The target is a cupin domain-containing protein from Alphaproteobacteria.

Target sequence: MKQNLFLHLLNAAKDVYSSSSALKEFAPWPTDLSYEDKPVVLVPAVRQIKHWSDAHPLHKATQQVADYGNWKQSYTEDEVGFGFLQDYGYLELYGPDGHFKTDAGRAYLGYWGRGLYYPWHRHEAEEIYSVVSGSGYFESQGQEAALLGSGETRMHCSNQPHALTMTDGPILTFVLWRGIGMEGLPLMGAE

Starting binder: MLKKELEKMMKKLSKLAMRVQDLKYEVEGEDPKAYKKLEKILKKIMKMSRKVMKMLDEVDKKEKQ

Structure prediction before any mutation:
Amino acid sequence: MKQNLFLHLLNAAKDVYSSSSALKEFAPWPTDLSYEDKPVVLVPAVRQIKHWSDAHPLHKATQQVADYGNWKQSYTEDEVGFGFLQDYGYLELYGPDGHFKTDAGRAYLGYWGRGLYYPWHRHEAEEIYSVVSGSGYFESQGQEAALLGSGETRMHCSNQPHALTMTDGPILTFVLWRGIGMEGLPLMGAE
Amino acid sequence: MLKKELEKMMKKLSKLAMRVQDLKYEVEGEDPKAYKKLEKILKKIMKMSRKVMKMLDEVDKKEKQ
């Protein structure tokens, strides 16, 4: 039962991947995915995800797994404050610590709540965001800032600083990582 | 030298933004005047962060020449 929900999520994510030239150009879809029965770890944002309806199939699939996910937060309360931790979280779909194990790449489903500001941060892994539902104002060093919505993407080079601002509503993203540093965590600031 | 100082400034601005944002959360629904002032303060911090980031971009371009 639990595995079937995550298989559905994987297939919905693969449909997004397959329909996007940007995602396909960024990284191949892994061929060695193996389901992992990971422990359930819930974060406060799970409640928000469950009560936020959207017609997008990947959004619906994310809602269906929400109570069973191994959810993560990469910052402490001292770093970002209590309120930030109430309004964000991410799920590793596939990767070294994913619901589907692989060393070939990493993929996340990431949620940030309405009105949240995610200050400038960076990481060694290269990444591409694909907005599933909602919208966000993306700022990336050396690129024009843009409000991005469903189906739109933004790529970041290794250690390229970027920031994200939500205004009227939340955002759900599908994010791919590649290259050196896939196992790492993002760093706040431009360090 | 300039790059390291700008990176320190970005770290401080980000921490200040997070503190102001957390205060906004605390007063939301209880003190509308404080909420609006904190919102304006946060927007000013965001603008300062953009300016510092622009300077870092210029420094990074020079270092790659």
């Amino acid at each position: 039962m639990k595995q079937n929900l995550f298989l559905h999520l994987l297939n919905a994510a693969k449909d997004v991947y397959s329909s996007s030239s940007a995602l396909k150009e960024f990284a191949p879809w892994p061929t060695d995915l193996s389901y992992e029965d990971k422990p359930v770890v819930l974060v406060p944002a799970v409640r928000q995800i469950k009560h936020w309806s959207d017609a997008h199939p990947l959004h619906k699939a994310t809602q269906q797994v929400a109570d069973y996910g191994n959810w993560k937060q990469s910052y402490t309360e001292d770093e970002v404050g209590f309120g930030f931790l109430q309004d964000y979280g991410y799920l590793e779909l596939y990767g070294p610590d994913g619901h589907f194990k692989t060393d070939a790449g990493r993929a996340y489903l990431g949620y940030w709540g309405r009105g949240l500001y995610y200050p400038w941060h960076r990481h060694e892994a290269e990444e591409i965001y694909s907005v599933v539902s909602g919208s966000g104002y993306f700022e990336s060093q050396g690129q024009e800032a843009a409000l991005l919505g469903s189906g739109e993407t933004r790529m970041h080079c290794s250690n390229q600083p970027h920031a994200l601002t939500m205004t009227d509503g939340p955002i759900l993203t599908f994010v791919l990582w590649r290259g050196i540093g896939m196992e790492g965590l993002p760093l706040m600031g431009a360090e | 030298m300039l790059k390291k100082e700008l990176e320190k400034m970005m770290k401080k601005l980000s921490k200040l933004a997070m503190r102001v944002q957390d205060l906004k959360y605390e007063v939301e629904g209880e003190d509308p005047k404080a909420y609006k002032k904190l919102e304006k303060i946060l927007k000013k911090i965001m603008k300062m962060s953009r300016k510092v980031m622009k300077m870092l971009d210029e420094v990074d371009k020079k270092e790659k020449q």

All structures and binding effects described here come from computation, not measurement.

Q: What does M18F+L56V do? The binder's M18, in helix 1, packs against target V80, F84 and P119, while L56, in helix 2, grazes target Q141 and A190.

A: The modelled interface improves, making this variant the incumbent, the design to beat. F18 keeps methionine's partners and adds target M188, which binder S14 stops touching. V56 only brushes Q141. The ring plausibly fills this hydrophobic patch more fully, though the changes are not separated.

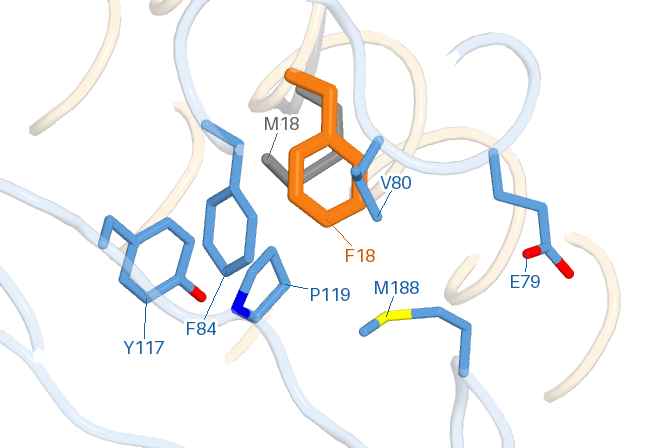
M18F beside target V80, F84, P119 and M188, with the old side chain gray, the new one orange and target residues blue. Dashes in these pictures mark polar contacts in a single prediction; only those that persist from model to model count as bonds in the text.

Q: How does Y25W+V56L fare? Binder Y25 lies against target F82, G83 and Q86, and V56 skims Q141.

A: The prediction is essentially unchanged, so the incumbent stays. W25 has the same partners, and L56 regains a faint touch on target A190. The larger ring seems to add nothing.

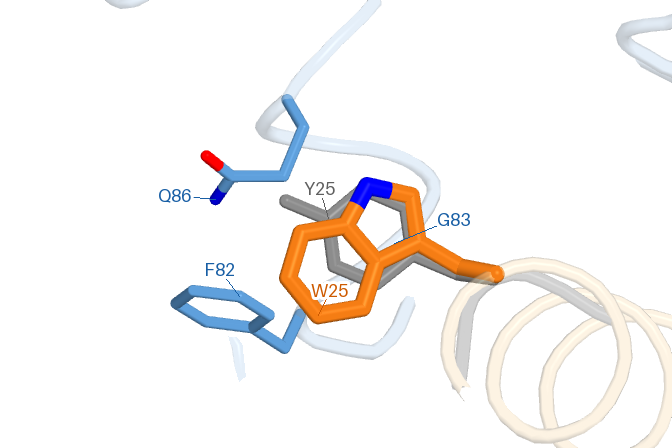
Y25W beside target F82, G83 and Q86.

Q: What about S49G+D57I in helix 2? Binder S49 grazes target Y117 and W120, and D57 rests on Q141.

A: The pair is predicted to be severely damaging and is dropped. No reliable binding pose emerges. Glycine may weaken the helix, and isoleucine offers the glutamine no polar partner.

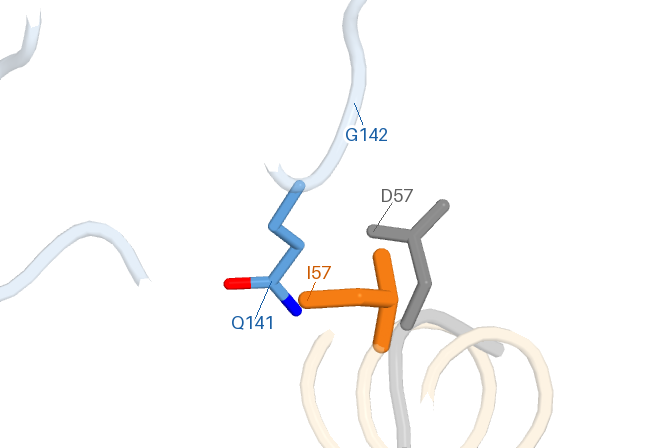
D57I, overlaid on the incumbent's pose, near target Q141 and G142.

Q: How does L42M+R50T compare? Binder L42 leans on target Y117, while R50 packs against E139 and forms a salt bridge with it.

A: The predicted effect is negative, and the incumbent stands. M42 still meets Y117, but T50 offers E139 only a hydrogen bond. Losing the charge pairing and arginine's long packing surface is a likely cost.

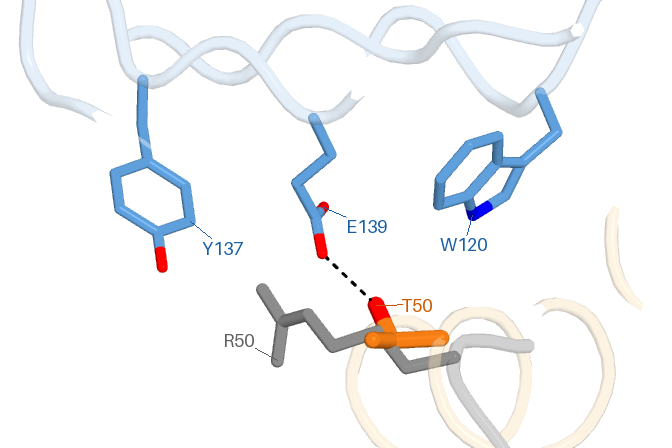
R50T near target W120, Y137 and E139.

Q: What follows from Q21F+D22I? Binder Q21 packs on target Y117 and hydrogen-bonds to its backbone. D22 sits against target G81 and bonds to the backbone of F82 and G83.

A: The modelled interface deteriorates sharply, with no dependable pose, and the variant is discarded. Neither new side chain can hydrogen-bond, which probably leaves those backbone groups unsatisfied.

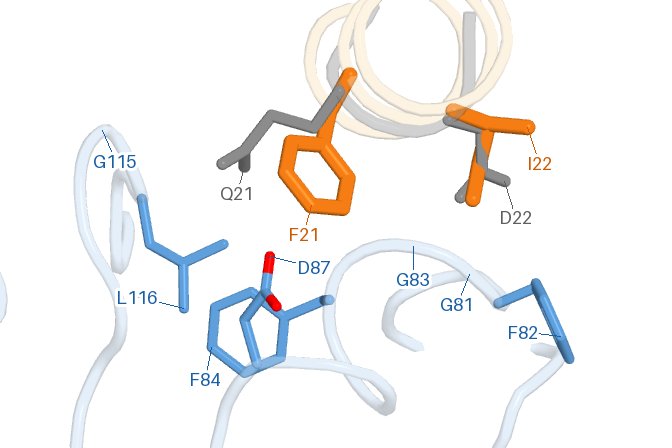
Q21F+D22I, overlaid on the incumbent's pose, near target G81, F82, G83 and L116.

Q: What happens with L42E+R50K? Binder L42 contacts target Y117, and R50 pairs with E139.

A: A strongly negative predicted effect rules this variant out. K50 keeps the salt bridge but not the packing, E42 hardly reaches Y117, and binder F18 loses target M188. Charge pairing alone appears insufficient, and glutamate is probably a poor neighbor for the tyrosine ring.

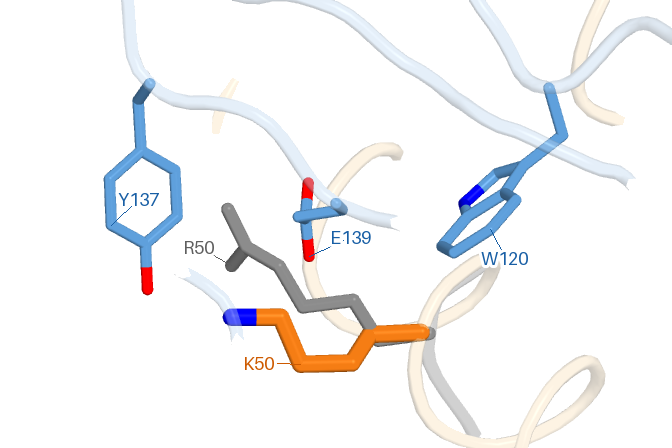
R50K near target W120, Y137 and E139.

Q: What comes of D22F+M53F? Binder D22 bonds to the backbone of target F82 and G83, while M53 nestles among W120, Q141 and P161.

A: These changes are predicted to be very damaging and are not kept. F22 touches target F82 without any hydrogen bonds. F53 retains methionine's partners, but binder D57 loses target Q141. The missing backbone bonds are a plausible cause, as is crowding by the rigid ring at 53.

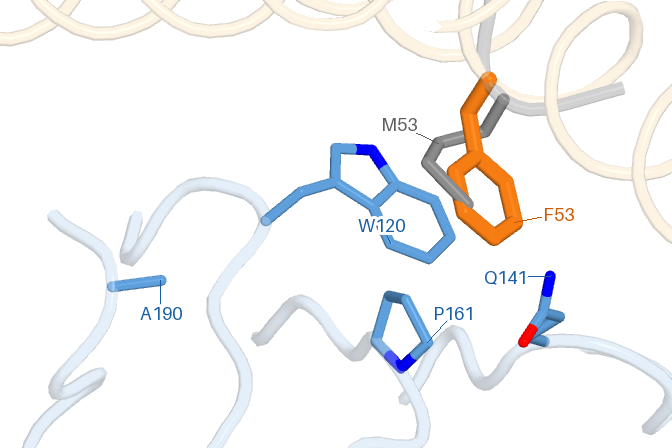
M53F among target W120, Q141, P161 and A190.

Q: How does K11R+F18L perform? Binder K11 forms a salt bridge with target E191, and F18 covers V80, F84, P119 and M188.

A: The modelled interface deteriorates greatly, leaving the incumbent in place. No trustworthy pose is found. Arginine preserves the charge, so suspicion leans toward leucine, which may lack the reach of phenylalanine or methionine.

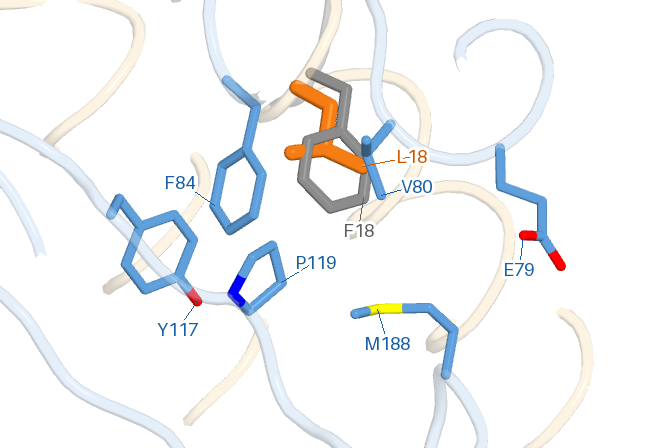
F18L, overlaid on the incumbent's pose, near target V80, F84, P119 and M188.

Q: What does A17S+M46I bring? Binder A17 and M46 touch target Y117 from different helices, and M46 also reaches T165.

A: The pair is predicted to be advantageous and becomes the incumbent. Both new residues pack on Y117, the T165 contact disappears, and binder K24 gains a hydrogen bond to the backbone of target G115. The binder may settle more snugly against this loop, though neither change can be credited alone.

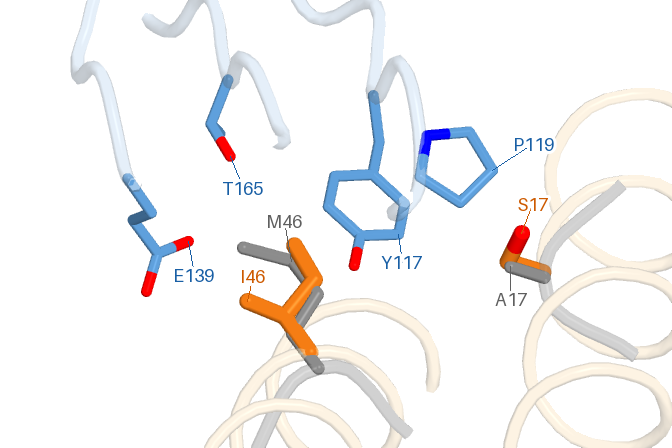
M46I+A17S near target Y117, P119, E139 and T165.

Q: What about E7F+S14T in helix 1? Binder E7 has no lasting target contact, and S14 rests on target P119.

A: The predicted effect is positive, and both changes are carried forward. F7 packs against target A190 and E191, T14 reaches M188 as well as P119, and binder M53 picks up A190. The ring and the extra methyl group probably extend the buried surface along the target's C-terminal loop.

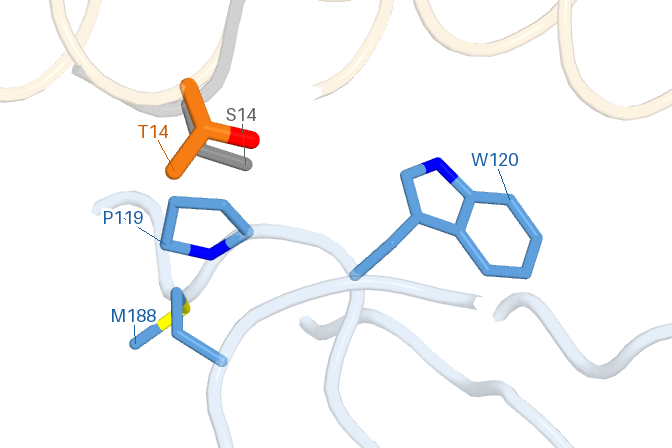
S14T beside target P119, W120 and M188.

Q: How does M10L+E28D turn out? Binder M10 lies on target W120, while E28, in the loop between the helices, has no persistent partner.

A: The predicted effect is heavily negative, with no credible pose, so the variant is set aside. Branched leucine may fit the tryptophan less well than flexible methionine, or aspartate may disturb the binder's turn.

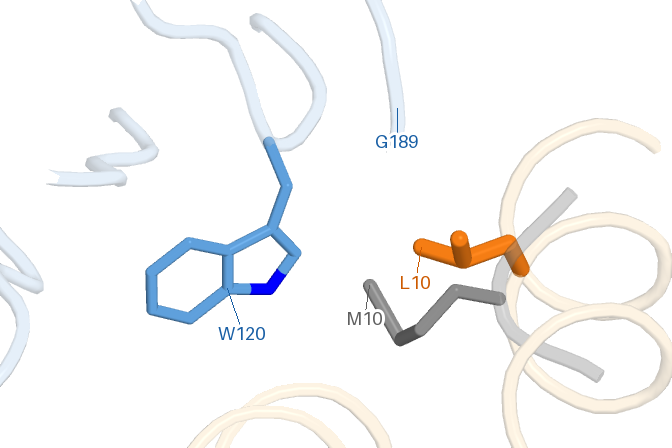
M10L near target W120 and G189.

Q: What does V52T+K54E do? Neither of these helix 2 residues has a steady hold on the target.

A: The pair is predicted to be tolerated, without displacing the incumbent. T52 and E54 also stay clear of the target, which may explain why even a charge reversal matters little.

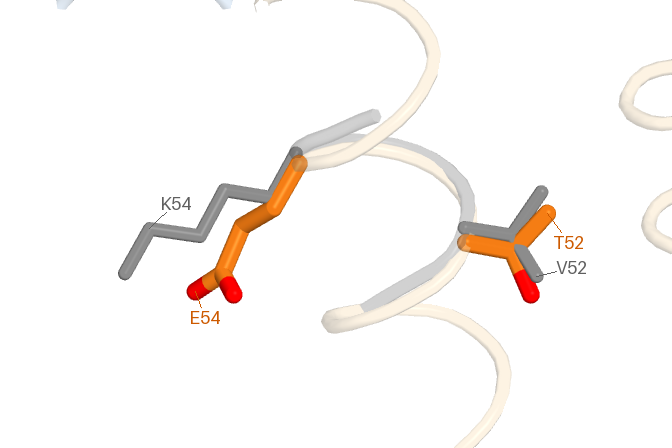
V52T+K54E, with no target residue close enough to draw.

Q: What results from V20I+D57T? Binder V20 makes no regular target contact, and D57 packs against target Q141.

A: The modelled interface rates about the same, and the incumbent remains. I20 finds no partner, T57 adds a hydrogen bond to Q141, and binder E28 forms a salt bridge with target R114. Why these additions bring no gain is unclear.

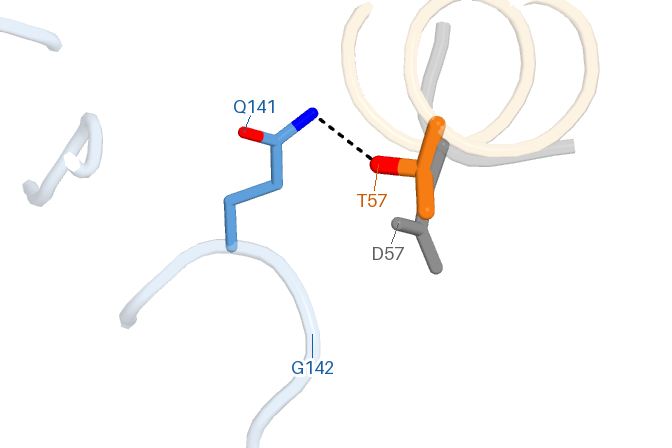
D57T beside target Q141 and G142.

Q: How does V27A+V52T fare? Binder V27, late in helix 1, and V52 both lack stable target contacts.

A: The combination is predicted to be highly damaging and is rejected. It yields no convincing pose, which the contacts do not explain. Since V52T was tolerated alongside K54E, V27A is the likelier cause, perhaps by loosening the binder's own fold.

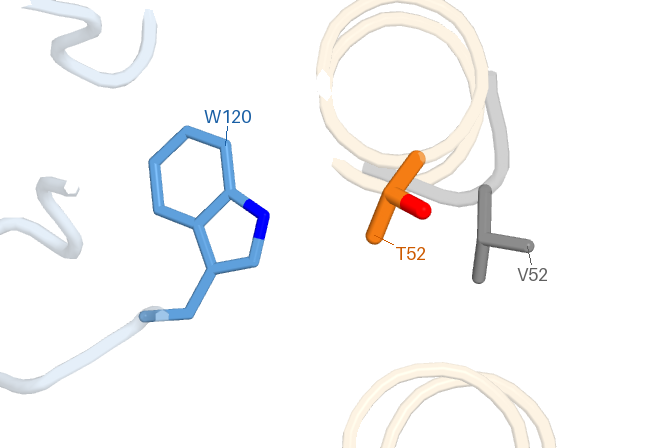
V52T near target W120.

Q: And P32D+K64R? These binder residues sit at opposite ends of helix 2, neither engaging the target.

A: The predicted effect is neutral, so neither change is adopted. D32 and R64 remain uninvolved, and these spots seem to accommodate charged side chains.

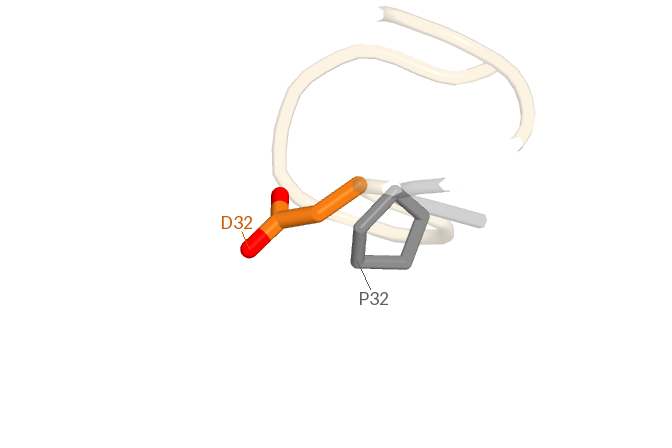
P32D, with no target residue close enough to draw.

Q: What does K36A+D57T give? Binder K36 has no steady target partner, while D57 contacts target Q141.

A: The variant is predicted to be tolerated, and the incumbent holds. A36 touches nothing consistently. The T57 hydrogen bond to Q141 recurs, as does the salt bridge from binder E28 to target R114. Threonine and aspartate look interchangeable here.

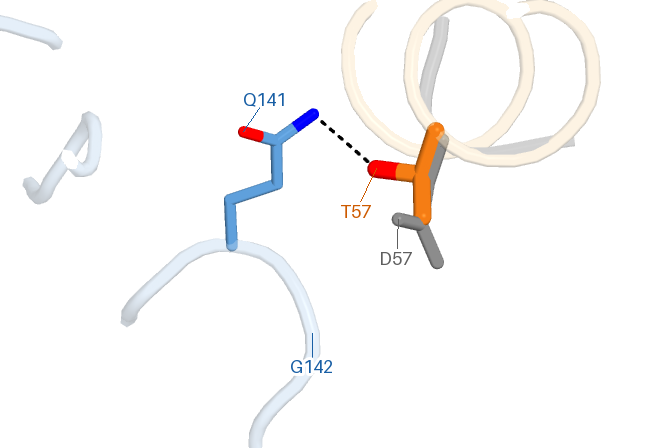
D57T next to target Q141 and G142.

Q: What happens with K24E+I46G? Binder K24 hydrogen-bonds to the backbone of target G115, and I46 packs on Y117.

A: The modelled interface deteriorates, and the changes are dropped. E24 and G46 merely graze those partners. Glutamate cannot donate lysine's hydrogen bond, and glycine has no side chain to cover the tyrosine, so both may contribute.

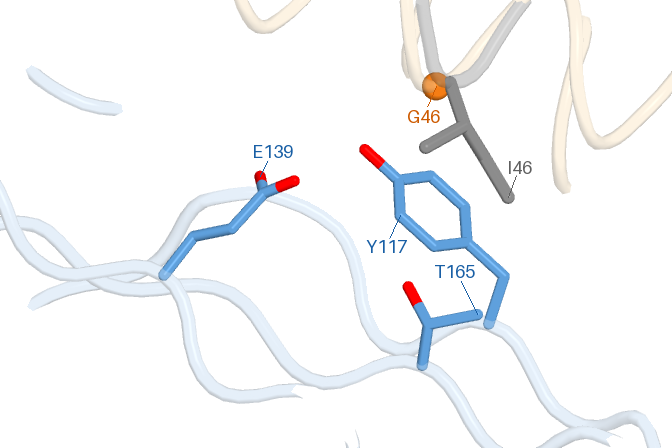
I46G near target Y117, E139 and T165.

Q: How does D22P+K24E compare? Binder D22 bonds to the backbone of target F82 and G83, and K24 to that of G115.

A: The predicted effect is markedly negative, and the incumbent is retained. No pose can be assigned with confidence. Proline probably distorts helix 1 while removing aspartate's bonds, compounding any cost of K24E.

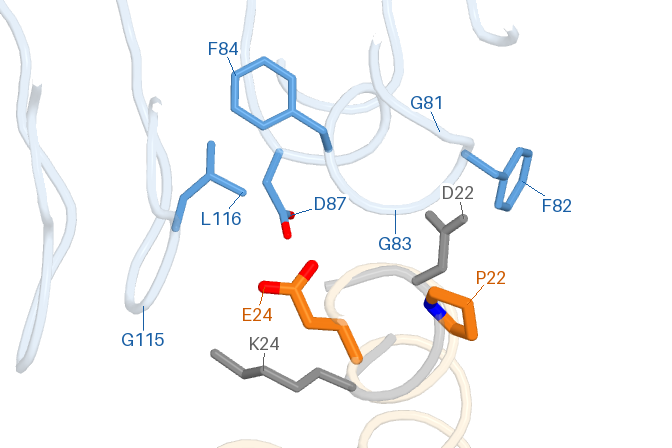
K24E+D22P, overlaid on the incumbent's pose, near target G81, F82, G83 and G115.

The best design carries E7F+S14T+A17S+M18F+M46I+L56V, with a confidently modelled interface and predicted binding far better than at the start.

Final binder: MLKKELFKMMKKLTKLSFRVQDLKYEVEGEDPKAYKKLEKILKKIIKMSRKVMKMVDEVDKKEKQ

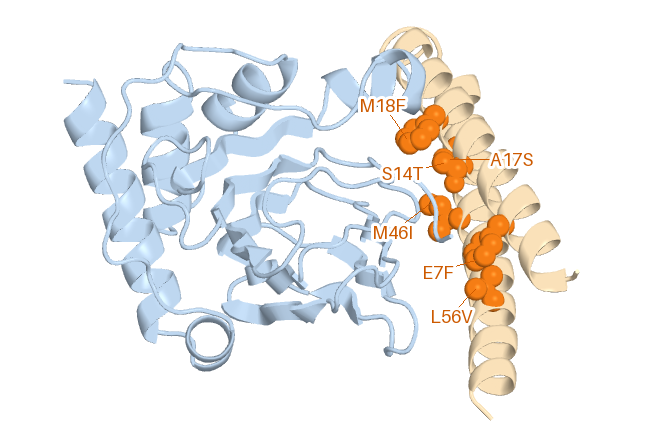
The final complex, with the target pale blue, the binder pale orange and side chains that differ from the start as orange spheres.

Q: What does this target want from a binder?

A: The predictions favor broad nonpolar packing held in place by hydrogen bonds to the target's backbone, although paired changes leave individual contributions uncertain. On helix 1, they favor aromatic F18 against target V80, F84, P119 and M188, small T14 beside it, F7 at target A190 and E191, and M10 on target W120. Binder Y25 covers target F82, G83 and Q86, where tryptophan also appears acceptable. Target Y117 is best surrounded by small S17 and hydrophobic L42 and I46 from the binder.

The favored polar anchors are binder Q21, D22 and K24, bonding to the target backbone at Y117, F82/G83 and G115 respectively. On helix 2, R50 pairs with target E139, flexible M53 packs among W120, Q141, P161 and A190, and the binder's polar D57 (or threonine) and D60 meet target Q141.

The predictions argue against replacing these anchors with hydrophobic residues, shortening R50, putting leucine at binder positions 10 or 18, or introducing glycine or proline within the helices. They also suggest keeping binder V27, even though it makes no steady contact with the target.